Tuning a nanobody against a SnoaL-like protein

The target is a SnoaL-like domain-containing protein from Mesorhizobium, possibly a single domain of it: MGSLDIAKEGYEAFSRGDMAKFMALCDDDIEWIYYGSVPWAGSFRGQGEVMRFFGILAGAVEIRAFGPDEFIVSEDDVAVTGRTSAQIRSSGAPYENRWAHFMKMRNGKLARFIGYDTTPLTA

The starting binder is a 125-residue nanobody: QVQLVETGGGLVQTGGSLRLSCKASGRTYLDPAMGWFRQAPGKERDFVAKISWSGDSITYADSVKGRFTISRDNASNMVYLLMNNLKPEDTAVYYCAAGNPFFRDLTTEERYGYWGQGTQVTVSS

Backbone model:
Amino acid sequence: MGSLDIAKEGYEAFSRGDMAKFMALCDDDIEWIYYGSVPWAGSFRGQGEVMRFFGILAGAVEIRAFGPDEFIVSEDDVAVTGRTSAQIRSSGAPYENRWAHFMKMRNGKLARFIGYDTTPLTA
Amino acid sequence: QVQLVETGGGLVQTGGSLRLSCKASGRTYLDPAMGWFRQAPGKERDFVAKISWSGDSITYADSVKGRFTISRDNASNMVYLLMNNLKPEDTAVYYCAAGNPFFRDLTTEERYGYWGQGTQVTVSS
């Protein structure tokens, strides 16, 4: 399975809520780093901490639309740009975000994920 | 791996009631929304109802609204579908499904990653 296939399968698993499949694509010692003025920003090491990232995300917003727009692939590296349209759970207000994700694969698994969100979501 | 097992199906007369149950077990990574779908013979699998983890967000298909009630008990990992005033067109295999905890619109099957084997409901005239 190539690097692009792993990345696409990850987005598909996320989109249907198959977090067991998503975690199976991740290395046990995955580095997960997320930048932005958002509650889910931070550094998360290993699958348990990545699940904490997803818990923060799910607690903060309800997604209406999500998806990658463009993929750039070079061997073990995948860069993806995309969009999220969501509703902030606490206020009901819209949250419209453009993001970028950078993934490094190792031994057929996602070994490092770096994400950037452009739209702030502060308390 | 999440496993879903439906029970409570059977044969019932028009106008009758049934309560379906769905037991969720196995490792969960997040607190999923839960849904019910149904598939009549020769038809596609159609959305019936969904409920968020907190219970605060509930959606019904138009064809069952006012007759069916979805509920959940997170302490026991159970999801229920109370079906009142049943009609012959409600005859189908009913499936419990675990859905995407991140998305608001969970009315289509592609938003659900785990499925039960189904339970038959037959409504006689």

The site spans two helical stretches of the target, E12 to M23 (including the G17 and D18 turn) and M51 to A58, along with strand residues V61 to F66 and nearby Q87 and R89. Residues are numbered sequentially along each chain, without an antibody numbering scheme.

Every structure and binding verdict here comes from computation, not from experiment. Each mutant is built on the current lead, the best design so far, and compared with it. The first lead is the starting nanobody, which cannot be placed on the target with confidence.

1. Problem: Binder residues N100 and G113 lie in CDR3, the third binding loop, and have no dependable contacts yet. What is the expected affinity change for N100→Y/G113→Y? Solution: A decrease. The mutant's position is also uncertain, so contacts cannot explain the loss, and neither tyrosine can be blamed alone.

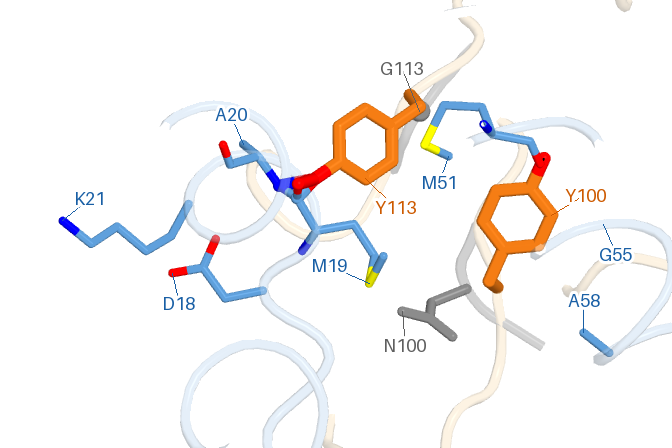
N100→Y/G113→Y near target D18, M19, A20 and M51, with the old binder laid onto the new pose, old side chains gray, new ones orange and target residues blue. These views use one predicted model apiece and draw its polar contacts as dashes; only those that persist from model to model count as bonds in the text.

2. Problem: The binder's F102 and R111, also in CDR3, have no established partners. Does F102→W/R111→T strengthen or weaken the modelled complex? Solution: It weakens it. The pair enlarges an aromatic ring and removes a positive charge, but with no reliable placement their effects cannot be traced.

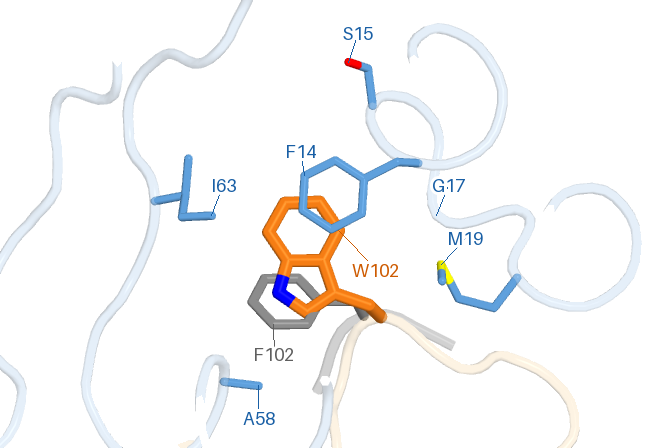
F102→W near target F14, M19, A58 and I63, with the old binder laid onto the new pose.

3. Problem: The binder's F103 likewise has no known contacts in CDR3. Assess whether F103→M damages predicted binding. Solution: It does; binding suffers. Trading a rigid ring for a flexible hydrophobic chain leaves the nanobody unsettled, and no contacts account for the drop.

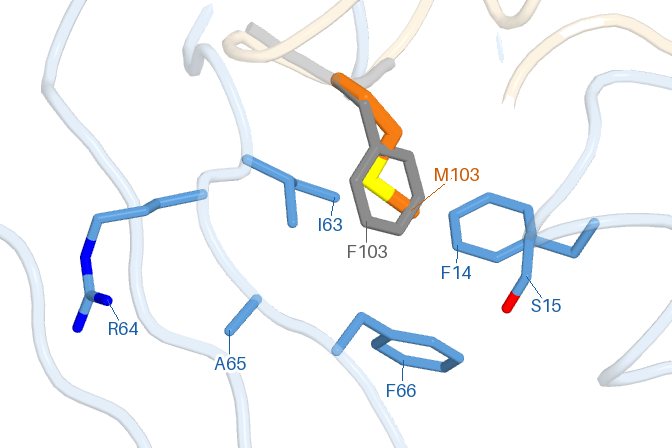
F103→M with target F14, S15, I63 and F66.

4. Problem: The binder's G113 has no side chain and no assigned partner. Say what G113→S does to the computed interaction. Solution: Nothing notable; the interaction holds. The serine rests against target D18, but that brings no clear gain, and the starting design stays in front.

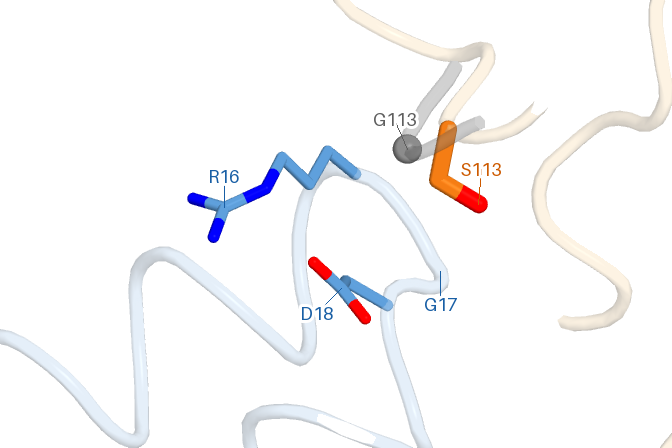
G113→S beside target R16, G17 and D18.

5. Problem: The binder's Y112 is another CDR3 residue without reliable contacts. What is the expected affinity change for Y112→F? Solution: A decrease. Only a hydroxyl group is removed, and since neither version docks convincingly, its role remains unexplained.

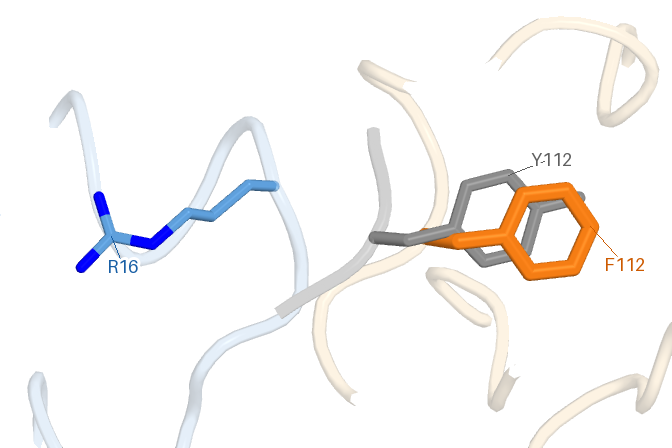
Y112→F near target R16.

6. Problem: Neither L30 in the binder's CDR1 nor E110 in its CDR3 has a defined contact. Does L30→V/E110→Y strengthen or weaken the modelled complex? Solution: It strengthens it, and this mutant becomes the current lead. The nanobody now has a credible position, with V30 against target F54 and Y110 against target S15 and R16. A compact valine may suit the hydrophobic helix face, and a tyrosine ring can lie along an arginine side chain. Since the replacements arrive together, neither earns sole credit.

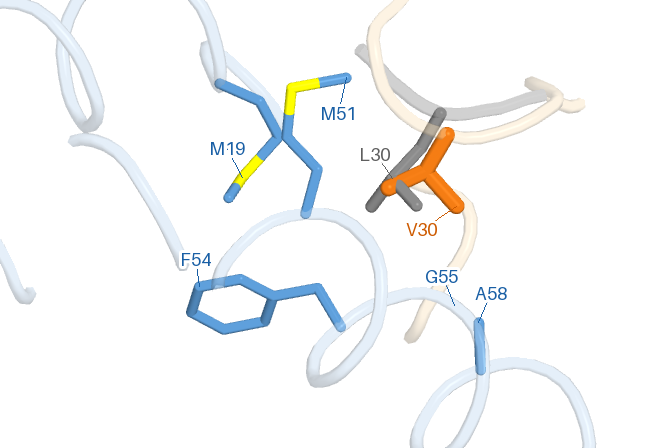
L30→V facing target M19, M51, F54, G55 and A58.

7. Problem: In the current lead, binder F102 nestles among target F14, M19, F54, L57 and A58 and forms a backbone hydrogen bond with target I63. Binder Y110 lies against target S15 and R16. Assess whether F102→L/Y110→E damages predicted binding. Solution: It does, severely, and the model no longer settles on a position. Leucine may underfill the hydrophobic pocket, and glutamate lacks tyrosine's broad face, but this pair cannot separate the two effects.

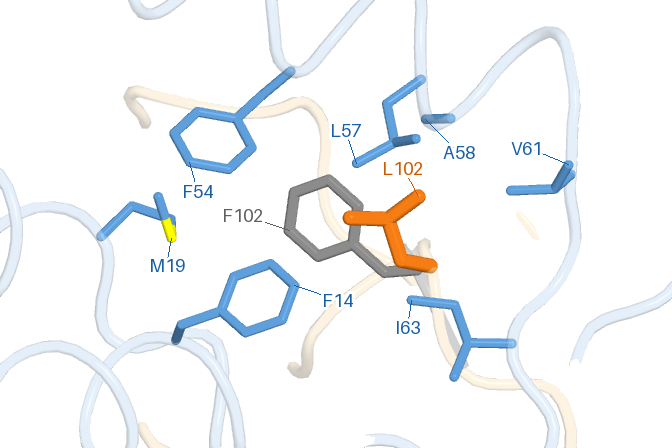
F102→L among target F14, M19, F54, L57 and A58.

8. Problem: Binder F103 now touches target S15, I63 and F66. Say what F103→W does to the computed interaction. Solution: It loosens the interaction greatly, leaving no trustworthy placement. Tryptophan's double ring is probably too bulky for this space between the target's helix and strand.

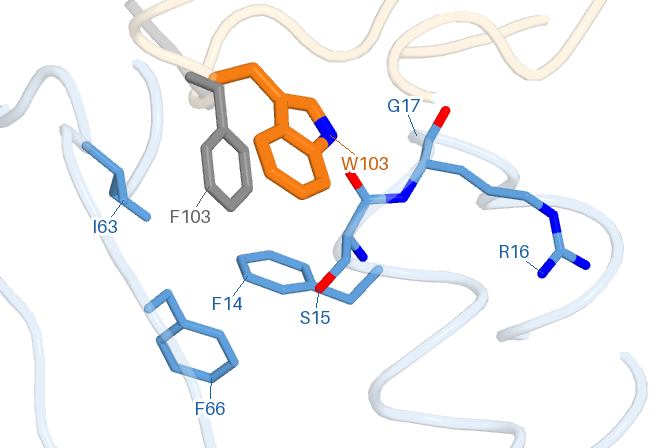
F103→W, laid onto the earlier design's pose, near target F14, S15, I63 and F66.

9. Problem: Binder F103 still sits against target S15, I63 and F66. What is the expected affinity change for F103→V? Solution: A large decrease, again with the docking in doubt. Valine is hydrophobic but short and branched close to the backbone, so it may fail to reach across the space. Shape appears to matter here as well as greasiness.

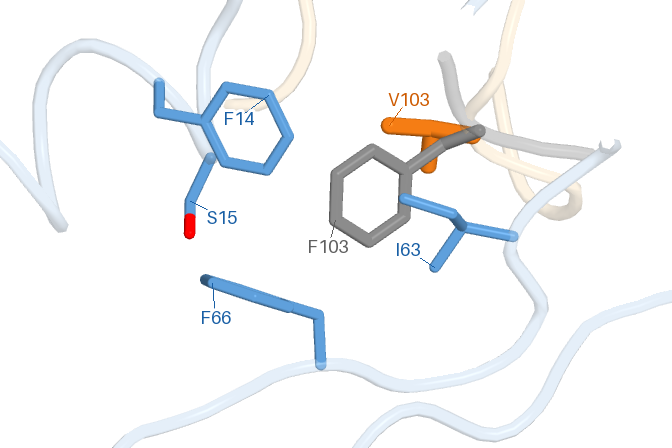
F103→V with target F14, S15, I63 and F66.

10. Problem: Y114, in the binder's CDR3, touches target A20 and hydrogen-bonds to its backbone. Does Y114→S strengthen or weaken the modelled complex? Solution: It strengthens it, giving a new lead. The serine has no lasting contact with the target. Elsewhere, binder S57 gains a hydrogen bond to target E62, while binder G113 loses its backbone bond with target R16. These contacts do not readily explain the gain, though shedding a large ring may let the nanobody seat itself differently.

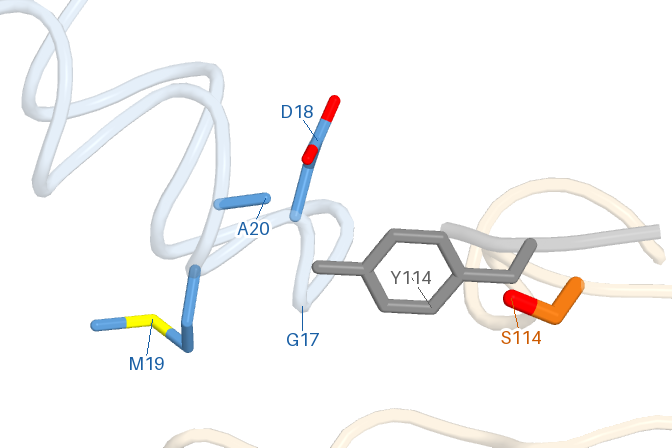
Y114→S near target G17, D18, M19 and A20.

11. Problem: Binder F103 contacts target S15, I63 and F66 in a lead that now carries V30, Y110 and S114. Assess whether F103→M damages predicted binding in this setting. Solution: It doesn't; binding improves, and the methionine is kept. It lies against target F14 and I63, and neighboring binder R104 gains contact with target R64. A long, unbranched chain may adapt to a space that suits neither tryptophan nor valine. The same replacement hurt in mutant 3, so its benefit seems to depend on the rest of the interface being in place.

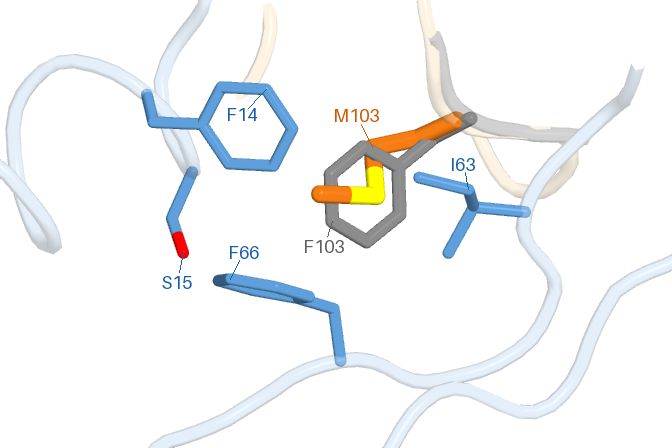
F103→M beside target F14, S15, I63 and F66.

12. Problem: Binder V30 only grazes target M19, F54, G55 and A58, while binder Y110 leans on target S15 and R16. Say what V30→I/Y110→T does to the computed interaction. Solution: It loosens the interaction sharply, and the placement becomes unreliable. Isoleucine may crowd the helix, or threonine may be too small to stand in for the ring. Either or both could be responsible.

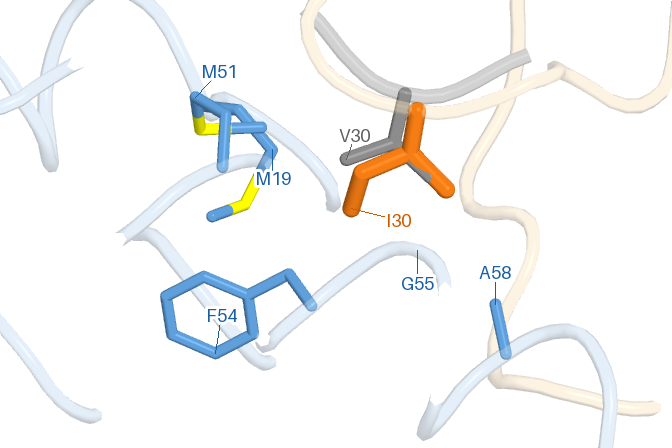
V30→I facing target M19, F54, G55 and A58.

13. Problem: Binder N100 hydrogen-bonds to the backbone of target F14 and S15 and touches target R16 and G17. What is the expected affinity change for N100→Y alone? Solution: A large decrease, with no convincing docking. Asparagine's small amide can donate hydrogen bonds to the carbonyls exposed at the end of a helix. Tyrosine probably cannot reproduce that geometry or fit so close to the backbone.

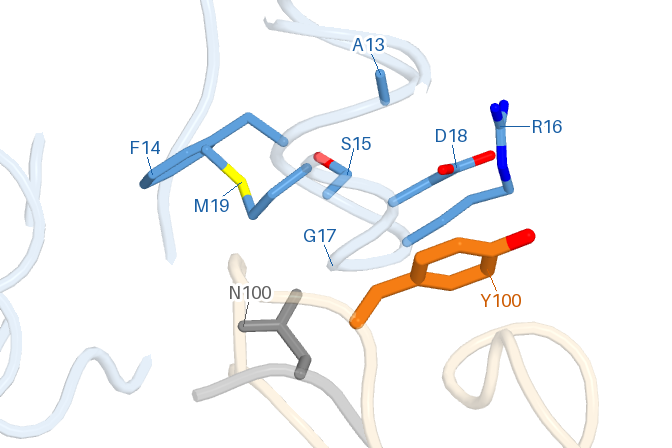
N100→Y, laid onto the earlier design's pose, near target F14, S15, R16 and G17.

14. Problem: Binder N100 retains its bonds to the backbone of target F14 and S15. Does N100→D, which keeps nearly the same shape, strengthen or weaken the modelled complex? Solution: It weakens it greatly, and the model loses its hold on the site. Charged aspartate cannot donate hydrogen bonds and would face partially negative carbonyl oxygens. Together with the tyrosine result, this suggests that the position needs a small donor.

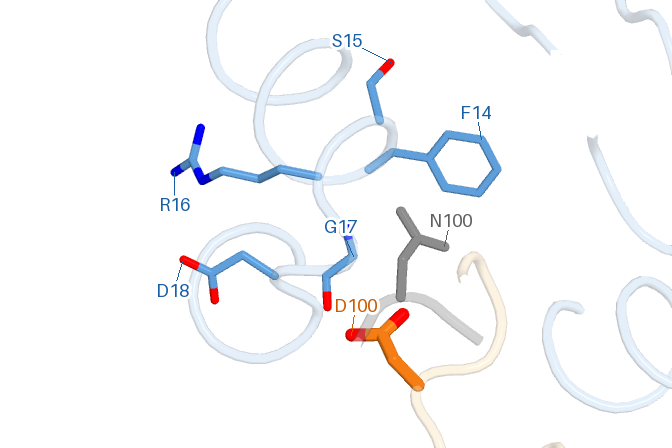
N100→D beside target F14, S15, R16, G17 and D18.

15. Problem: Binder F102 occupies the pocket formed by target F14, M19, F54, L57 and A58, with its backbone bonded to target I63. Assess whether F102→L by itself damages predicted binding. Solution: It does, heavily, and no dependable placement survives. This replacement could therefore account for the loss in mutant 7 without any help from position 110. Leucine can make the same backbone bond, so the likely cause is the missing ring, which fills the pocket and meets the target's own aromatics.

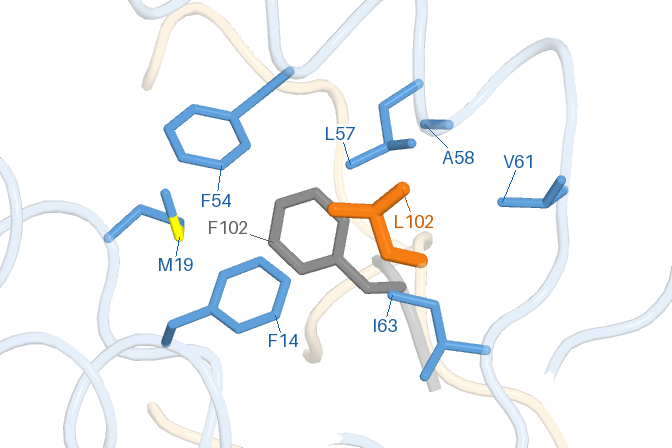
F102→L within the group of target F14, M19, F54, L57, A58 and I63.

16. Problem: Binder G113 makes no persistent contact with the target in the current lead. Say what G113→A does to the computed interaction. Solution: It tightens the interaction, and the alanine is kept. Its methyl group meets target D18, and binder Y110 gains a hydrogen bond to target S15. Alanine may also steady the loop by restricting its backbone. Serine reached D18 without benefit in mutant 4, so the gain may depend on the methyl group or on the intervening replacements.

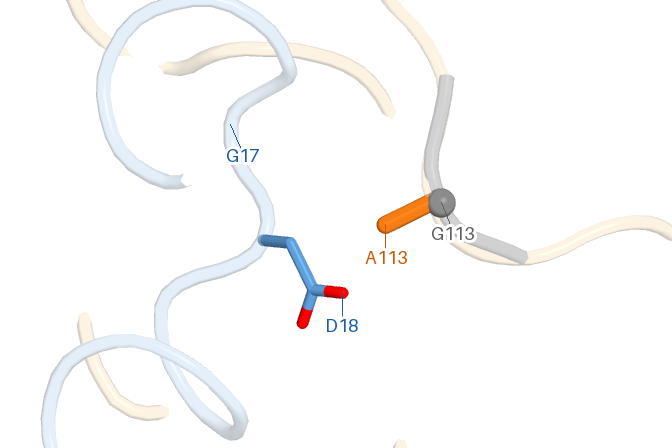
G113→A next to target G17 and D18.

The best design overall is mutant 16, which carries L30→V/F103→M/E110→Y/G113→A/Y114→S. Its predicted binding is far better than that of the start, and its interface is modelled with confidence.

Its sequence is: QVQLVETGGGLVQTGGSLRLSCKASGRTYVDPAMGWFRQAPGKERDFVAKISWSGDSITYADSVKGRFTISRDNASNMVYLLMNNLKPEDTAVYYCAAGNPFMRDLTTEYRYASWGQGTQVTVSS

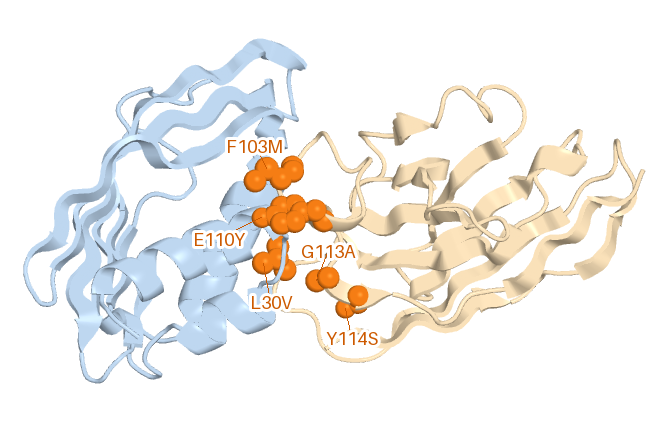
The whole final complex, with the target pale blue, the binder pale orange and side chains that differ from the start shown as orange spheres.

So what does this target want? The predictions favor a CDR3 built around two features: phenylalanine at binder position 102, filling the target's hydrophobic pocket, and asparagine at 100, bonding to the backbone of target F14 and S15. Beside them, flexible methionine is preferred at 103 once the rest is seated. Binder F102 and R104 also hydrogen-bond to target I63, backbone to backbone.

Around that core, the predictions favor alanine at binder position 113, serine at 114, and the combination of valine at 30 with tyrosine at 110, although those two were never varied in isolation. In the final model, binder Y110 hydrogen-bonds to target E12 and S15, and binder R111 also bonds to target S15. Binder Y29 covers target M19, A20, M23 and M51. Along the strand, binder K50 and R104 form salt bridges with target E62, which also hydrogen-bonds to binder S57, while binder D56 pairs with target R89. These supporting contacts are modelled, but their individual worth is untested.

The predictions argue against tyrosine or aspartate at binder position 100, leucine at 102, tryptophan or valine at 103, and isoleucine at 30 combined with threonine at 110. At the center of this interface, even a chemically similar replacement can undo the whole modelled complex.